Antibody Fv variants against the sulfurtransferase TusA

The target is the sulfurtransferase TusA from Alphaproteobacteria: MSVTKTLDLKGLKCPLPVLKTRKALTTLQPGDRLEVLTTDPMAAIDIPHFCNEAGHHLIESSTSDTEGTFLLEKGDR

The starting Fv, numbered sequentially along each chain, with H: and L: marking its residues and target residues left unprefixed, is: VH: QVQLVQSGAEVKKPGASVKVSCKAFGYLSGYTLAHWVRQAPGQGLEWVGWIFPIHGSTNYAQKFQGRVTMTRDTSISTAYMELSRLRSDDTAVYYCARELPDIGVMAIWGQGTMVTVSS VL: DIQMTQSPSSVSASVGDRVTIACRASESIDEDLNWYQQRPGKAPQLLIYAASNLHSGVPSRFSGSGSGTDFTLTINSLQPEDFATYYCQQSYSDPITFGGGTKLEIK

Predicted structure:
Amino acid sequence: MSVTKTLDLKGLKCPLPVLKTRKALTTLQPGDRLEVLTTDPMAAIDIPHFCNEAGHHLIESSTSDTEGTFLLEKGDR
Amino acid sequence: QVQLVQSGAEVKKPGASVKVSCKAFGYLSGYTLAHWVRQAPGQGLEWVGWIFPIHGSTNYAQKFQGRVTMTRDTSISTAYMELSRLRSDDTAVYYCARELPDIGVMAIWGQGTMVTVSS
Amino acid sequence: DIQMTQSPSSVSASVGDRVTIACRASESIDEDLNWYQQRPGKAPQLLIYAASNLHSGVPSRFSGSGSGTDFTLTINSLQPEDFATYYCQQSYSDPITFGGGTKLEIK
């Protein structure tokens, strides 16, 4: 499994995690994969909803009260 | 296609407040920023701040801290900017601008609202 | 705060000319540089995003290049409708800042 880019967004609070995730995806090509690391629990709501709305794919996620890891794939919509 | 329509021109006296509205027509993700940018007559563009409509969180340029308040009403797809304690150098056209989600930059602009502050 | 410096402040050129406008950031902004066109009495319109990507509907005679601190906007065959003021804008960090603008006049 190849990850094109990893974003370390630990320590950042809403809305920064989802905004920086969105920005990073703009630099990628469809099919590229982005790993995102977070600590803000709002990221677990915002990132999946953003991906669904924008046509990106949430491949995998692991979330707790204090940590989140998201594997995303740039969509072609 | 998304269009932003702003409220009409305002003439205010120093010390007053003004509230400009920006209504979106068409679908636009709430996971994008709504910006306010102003332009004094004959001058360049100056960023005032943004609001994140999903949560209502804001970030303002330092010179406007304490005088600007940005809000939104998601039920009518409208963002607002209120600027208080107006002075003559606040005279400008105020634009709202929305980011497109797929490129993350200000791509959709309202027509602008002229705010004139004079005695 | 990241200051954006544009040059020249104005340029006069003829239809068909190639025009280049420069924008410099006070610190590295990677490729997070956007270009806008503003015609008199109108709102700005996005031309280029992320330094070099042409926004939908923008004529191919416009192009952008650069990264880090030095960026350029190029118009390869100037047309009468290109008479406008051009602004660069960094989106690397808040506060969002614009260049001072370059007024393009057709001789």

All structures and binding changes here are computed rather than measured, and reflect how a structure prediction model judges each variant's interface.

The first trial, H:Y31H in CDR-H1, is expected to hurt. The tyrosine lies against V18, D46, H49, F50 and E53 on the target's helices and makes a backbone hydrogen bond to R22. The histidine variant cannot be placed reliably, so its contacts are unknown, though a smaller, more polar ring may cover this broad patch less well. The starting design remains the parent sequence.

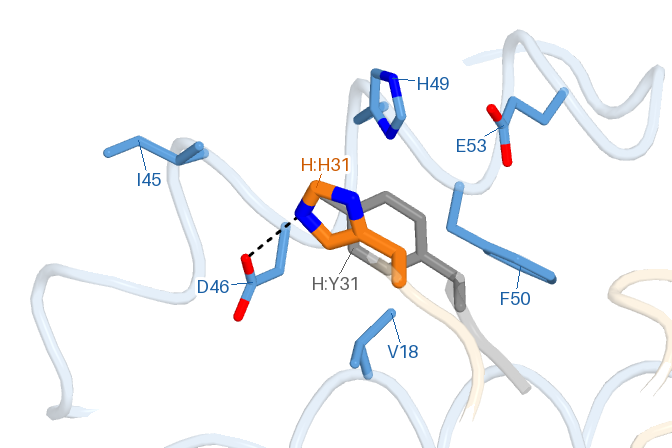
H:Y31H with V18, I45, D46, H49, F50 and E53, showing the old side chain in gray, the new one in orange and target residues in blue. These views use one predicted model apiece and draw its polar contacts as dashes; only those that persist from model to model count as bonds in the text.

H:E99Q in CDR-H3 leaves the prediction about the same. The glutamate has no consistent partner in this parent sequence, while glutamine forms a hydrogen bond to R22. The new bond brings no clear advantage, and glutamate stays.

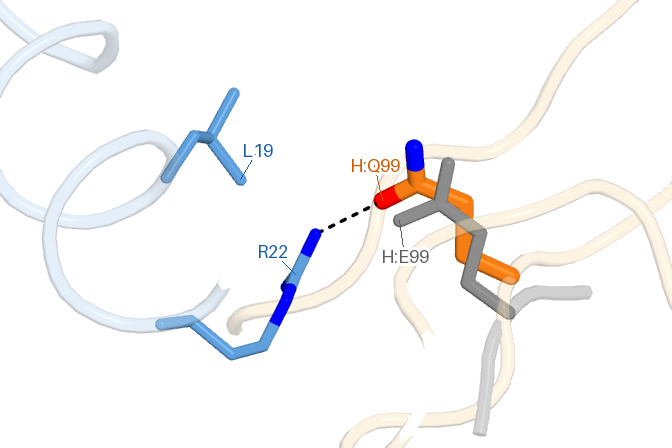
H:E99Q beside target residues L19 and R22.

The calculation is also indifferent to H:I54H in CDR-H2. Isoleucine makes no lasting contact, and histidine only grazes D46, while nearby H:S57 comes to rest on P15. The position appears peripheral, and the substitution is not kept.

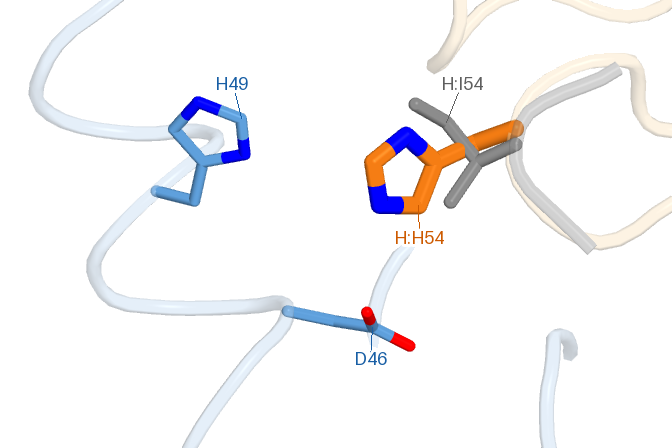
H:I54H near target residues D46 and H49.

H:L33W in CDR-H1 is disfavored. Leucine makes a hydrophobic contact with the target's L19, whereas the model finds no dependable arrangement for the tryptophan variant. The indole may be too bulky for the space, but there are no contacts to confirm this. Leucine is retained.

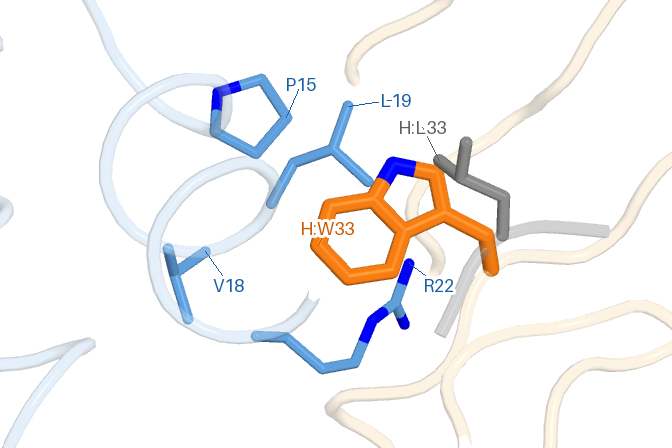
H:L33W with target residues P15, V18, L19 and R22.

H:G104I in CDR-H3 is expected to help a great deal. Glycine has no side chain to offer and no stable contact, while isoleucine lies across R22, K23 and T26. Although these residues are polar, the long carbon stems of arginine and lysine and the methyl of threonine can form a good seat for an aliphatic group. Elsewhere, H:W50 gains contact with L19, H:S57 meets P15, and H:D102 forms a salt bridge with R77, suggesting that filling this space settles the wider interface. This variant becomes the parent sequence.

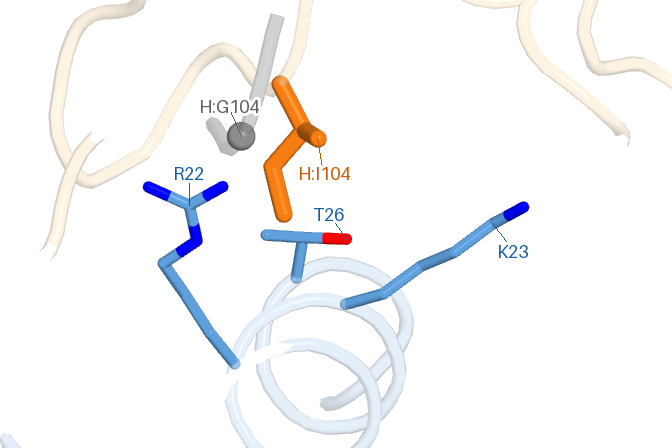
H:G104I with target residues R22, K23 and T26.

The calculation disfavors H:L33P. Proline still touches L19, as leucine does, but the salt bridge from H:D102 to R77 disappears. The local contact does not explain the result; proline's restricted backbone and missing amide hydrogen may disturb the base of CDR-H1. The parent sequence keeps leucine.

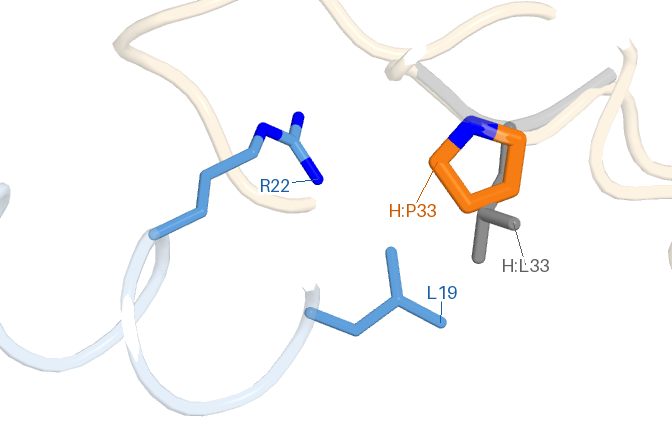
H:L33P beside target residues L19 and R22.

H:E99A is expected to hurt badly. In the parent sequence, which now carries H:I104, the glutamate forms a salt bridge with R22, and alanine has neither the reach nor the charge to replace it. R22 picks up a backbone hydrogen bond from H:L100, but H:Y31 loses a hydrogen bond to D46, H:W50 leaves L19, and H:S57 leaves P15. Since glutamine is tolerated in the starting background, the need may be for a long polar side chain that can hold R22, not strictly for a charge. Glutamate is kept.

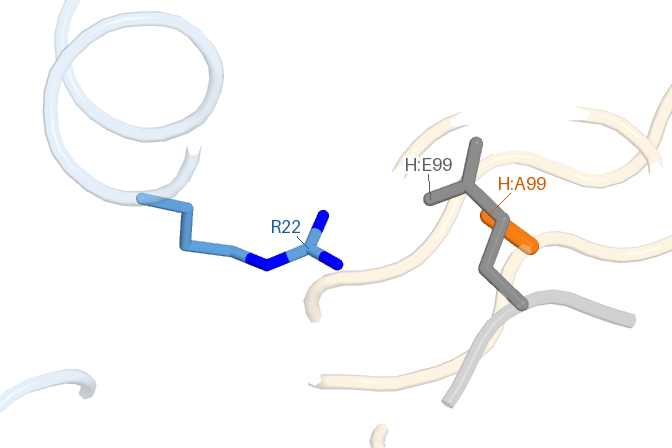
H:E99A and target residue R22.

In CDR-L3, L:S91G makes no appreciable difference. Serine and glycine both just brush K23, so the hydroxyl seems to add little. The salt bridge between H:D102 and R77 is lost here too, without evident cost, which argues against it as the sole reason for the H:L33P result. The substitution is not carried forward.

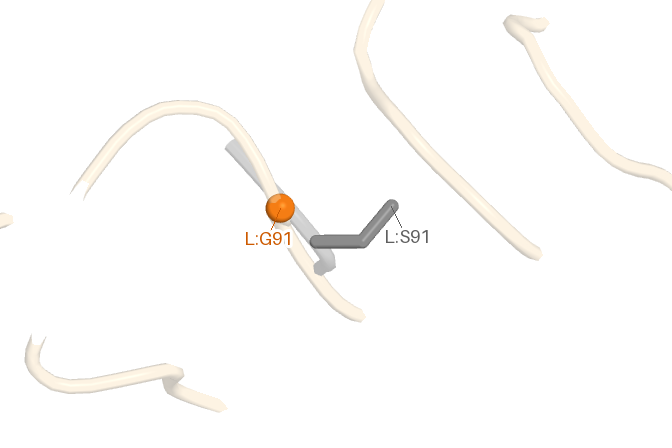
L:S91G, with no target residue close enough to be drawn.

L:E31G in CDR-L1 comes out roughly level with the parent sequence. Neither glutamate nor glycine engages the target in a sustained way, so removing the charge breaks no evident interaction. The parent sequence is unchanged.

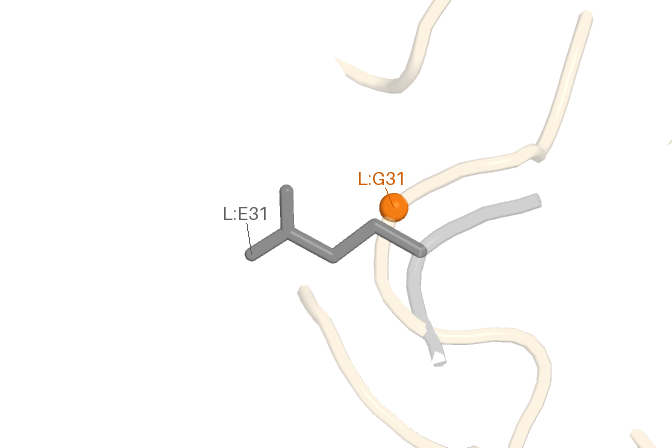
L:E31G, with no target residue near enough to show.

H:P101L in CDR-H3 is favored by the calculation. Proline only skims R22, T26 and R77, whereas leucine settles against F50, E53 and A54. Its longer, flexible hydrocarbon side chain probably reaches the nonpolar surface of F50 and A54 in a way the compact ring cannot, adjoining the patch that H:Y31 covers. The substitution joins H:G104I in the parent sequence.

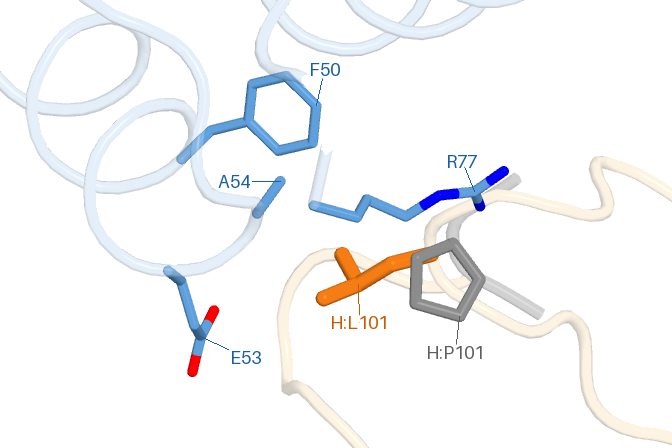
H:P101L with target residues F50, E53, A54 and R77.

H:Y31L is strongly disfavored. Leucine preserves the backbone hydrogen bond to R22 and the contacts with H49 and F50, but gives up V18 and D46, including the hydrogen bond to D46. H:W50 also loses L19 and L:S91 loses a backbone hydrogen bond to K23, while H:H55 gains M42. Hydrophobicity alone seems insufficient at a site that suits a long ring with a polar tip. Tyrosine stays.

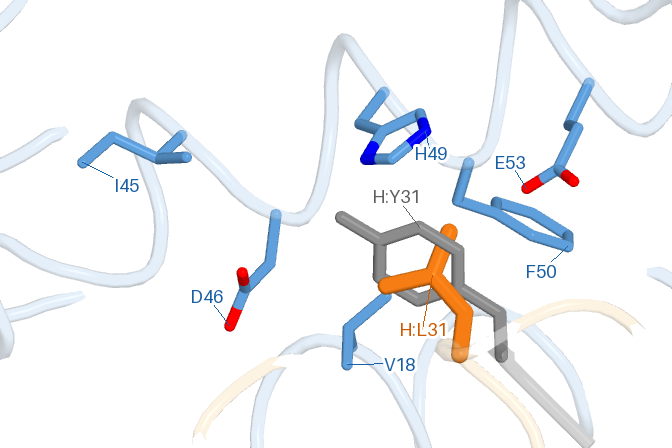
H:Y31L among target residues V18, I45, D46, H49, F50 and E53.

H:H55K in CDR-H2 is expected to hurt. Histidine rests against C14 and D46 and hydrogen bonds to D46; lysine keeps the C14 contact and forms a salt bridge with D46. The charge pair may not repay the cost of ordering a flexible chain and stripping water from its amine, where a flat ring supplies both packing and a hydrogen bond. Histidine is retained.

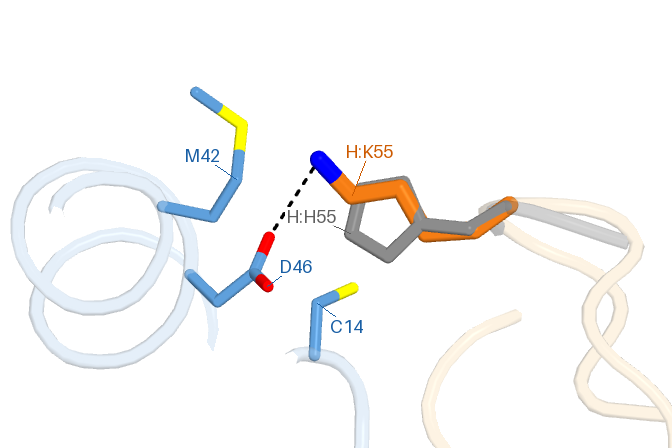
H:H55K with target residues C14, M42 and D46.

Made again in the current parent sequence, H:Y31H is heavily disfavored. This time its contacts can be read: histidine keeps the backbone bond to R22, touches H49 and hydrogen bonds to E53, but no longer reaches V18, D46 or F50. The backbone bond between L:S91 and K23 also goes. A shorter ring apparently cannot span the site, even with a new polar partner, and the substitution is dropped.

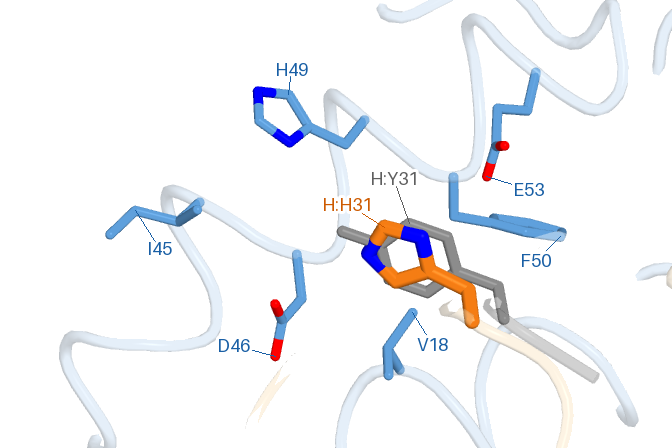
H:Y31H among target residues V18, I45, D46, H49, F50 and E53.

H:S29H in CDR-H1 is predicted to be about neutral. Serine's hydrogen bond to E53 gives way to a histidine leaning on the same residue. H:G30 and H:Y31 gain backbone hydrogen bonds to E53, while H:L101 loses its contacts with F50 and E53. The gains and losses plausibly cancel, and serine remains.

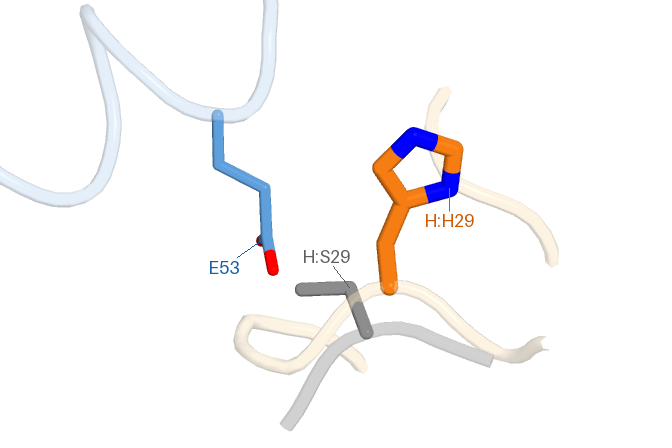
H:S29H and target residue E53.

Little changes with H:D102W in CDR-H3. In this parent sequence the aspartate makes only glancing contact with T26, and tryptophan lies against R77. An indole can pair well with arginine, but the result again suggests that contact with this target loop residue is worth little. The substitution is not adopted.

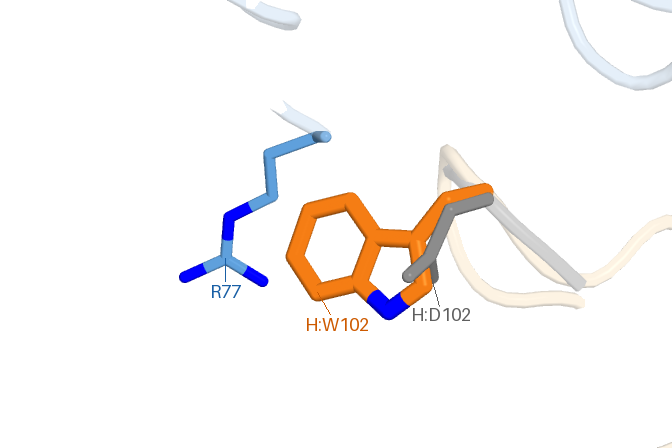
H:D102W and target residue R77.

H:F52L in CDR-H2 is expected to help. Phenylalanine contacts P15, V18 and L19, while leucine keeps P15 and L19 and lets go of V18. Alongside this, H:Y31 gains a hydrogen bond to H49 and H:H55 reaches M42, though H:Y27 loses a hydrogen bond to E53. The smaller hydrophobic side chain may let its neighbors seat better while still covering the nonpolar patch. It is taken into the parent sequence.

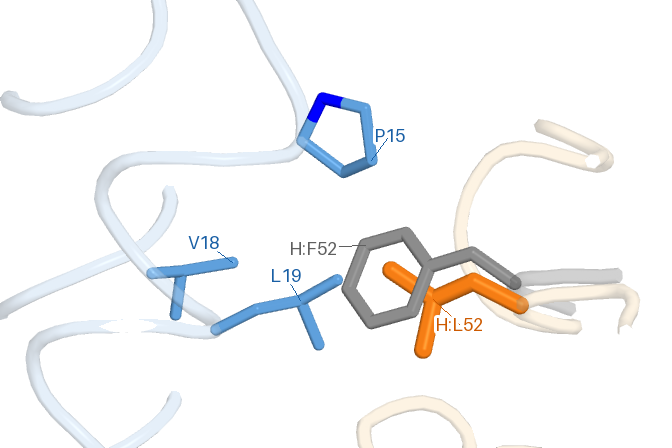
H:F52L with target residues P15, V18 and L19.

The calculation strongly disfavors H:Y31V. Tyrosine here touches V18, D46, H49, F50 and E53 and hydrogen bonds to both D46 and H49. Valine retains only F50 and the backbone bond to R22. H:Y27 regains its bond to E53, and H:H55 loses M42. The short, branched side chain probably leaves much of the site empty, and tyrosine is kept.

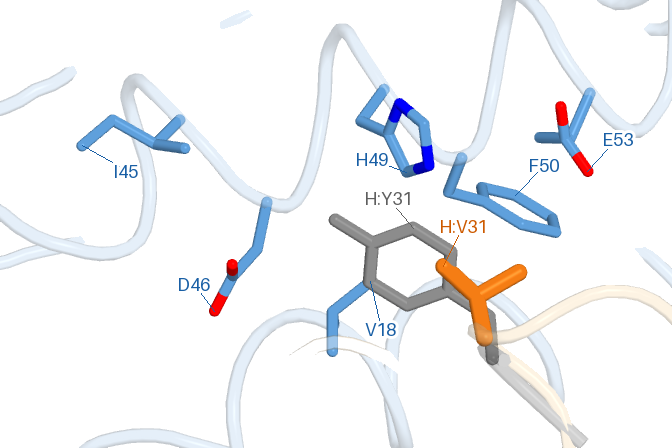
H:Y31V among target residues V18, I45, D46, H49, F50 and E53.

L:H55Q in CDR-L2 is expected neither to help nor to hurt. Neither histidine nor glutamine holds any contact with the target from this light chain position, and the parent sequence stands.

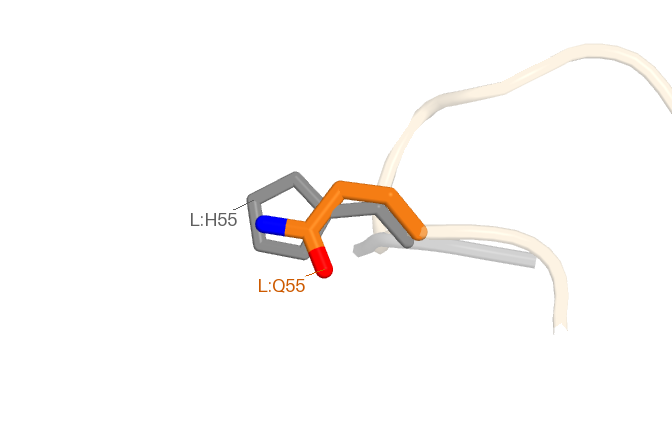
L:H55Q, with no target residue within drawing range.

The best design overall carries H:G104I, H:P101L and H:F52L. It is strongly favored over the starting Fv, and its interface is predicted with confidence. Its sequence is: VH: QVQLVQSGAEVKKPGASVKVSCKAFGYLSGYTLAHWVRQAPGQGLEWVGWILPIHGSTNYAQKFQGRVTMTRDTSISTAYMELSRLRSDDTAVYYCARELLDIIVMAIWGQGTMVTVSS VL: DIQMTQSPSSVSASVGDRVTIACRASESIDEDLNWYQQRPGKAPQLLIYAASNLHSGVPSRFSGSGSGTDFTLTINSLQPEDFATYYCQQSYSDPITFGGGTKLEIK

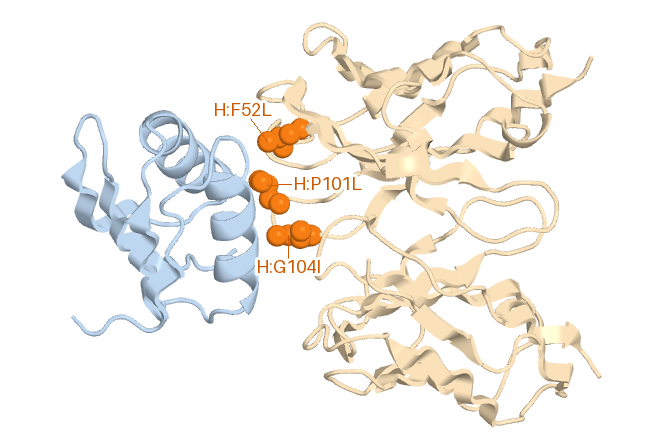
The whole final complex, with the target in pale blue, the binder in pale orange and the side chains that differ from the start as orange spheres.

Against this face of TusA, the predictions favor an interface carried mainly by the heavy chain and centered on a tyrosine at H:31. Its side chain spans V18, D46, H49, F50 and E53 and hydrogen bonds to D46 and H49. In CDR-H3, they favor sizeable aliphatic side chains: isoleucine at H:104 across R22, K23 and T26, which gives the largest predicted gain, and leucine at H:101 against F50, E53 and A54. H:99 is best left long and polar, with glutamate pairing with R22.

Around P15 and L19, the predictions favor medium-sized hydrophobic residues, with leucine at both H:33 and H:52 next to H:W50. At H:55 they prefer histidine, facing C14, M42 and D46. The modelled interface also includes H:S57 on P15, a hydrogen bond from H:S29 to E53, and the pairing of K23 with L:D32 and the backbone of L:S91. H:W50, H:S57 and L:D32 are never varied, so their importance is untested.

The substitutions to avoid, by these calculations, are histidine, leucine or valine at H:31, alanine at H:99, tryptophan or proline at H:33, and lysine at H:55. Those tried at H:29, H:54, H:102, L:31, L:55 and L:91 make little difference. Neither extra bulk nor a new salt bridge is reliably rewarded, and the predicted gains all come from fitting an aliphatic side chain of suitable size to the target while the polar contacts to R22 and D46 stay in place.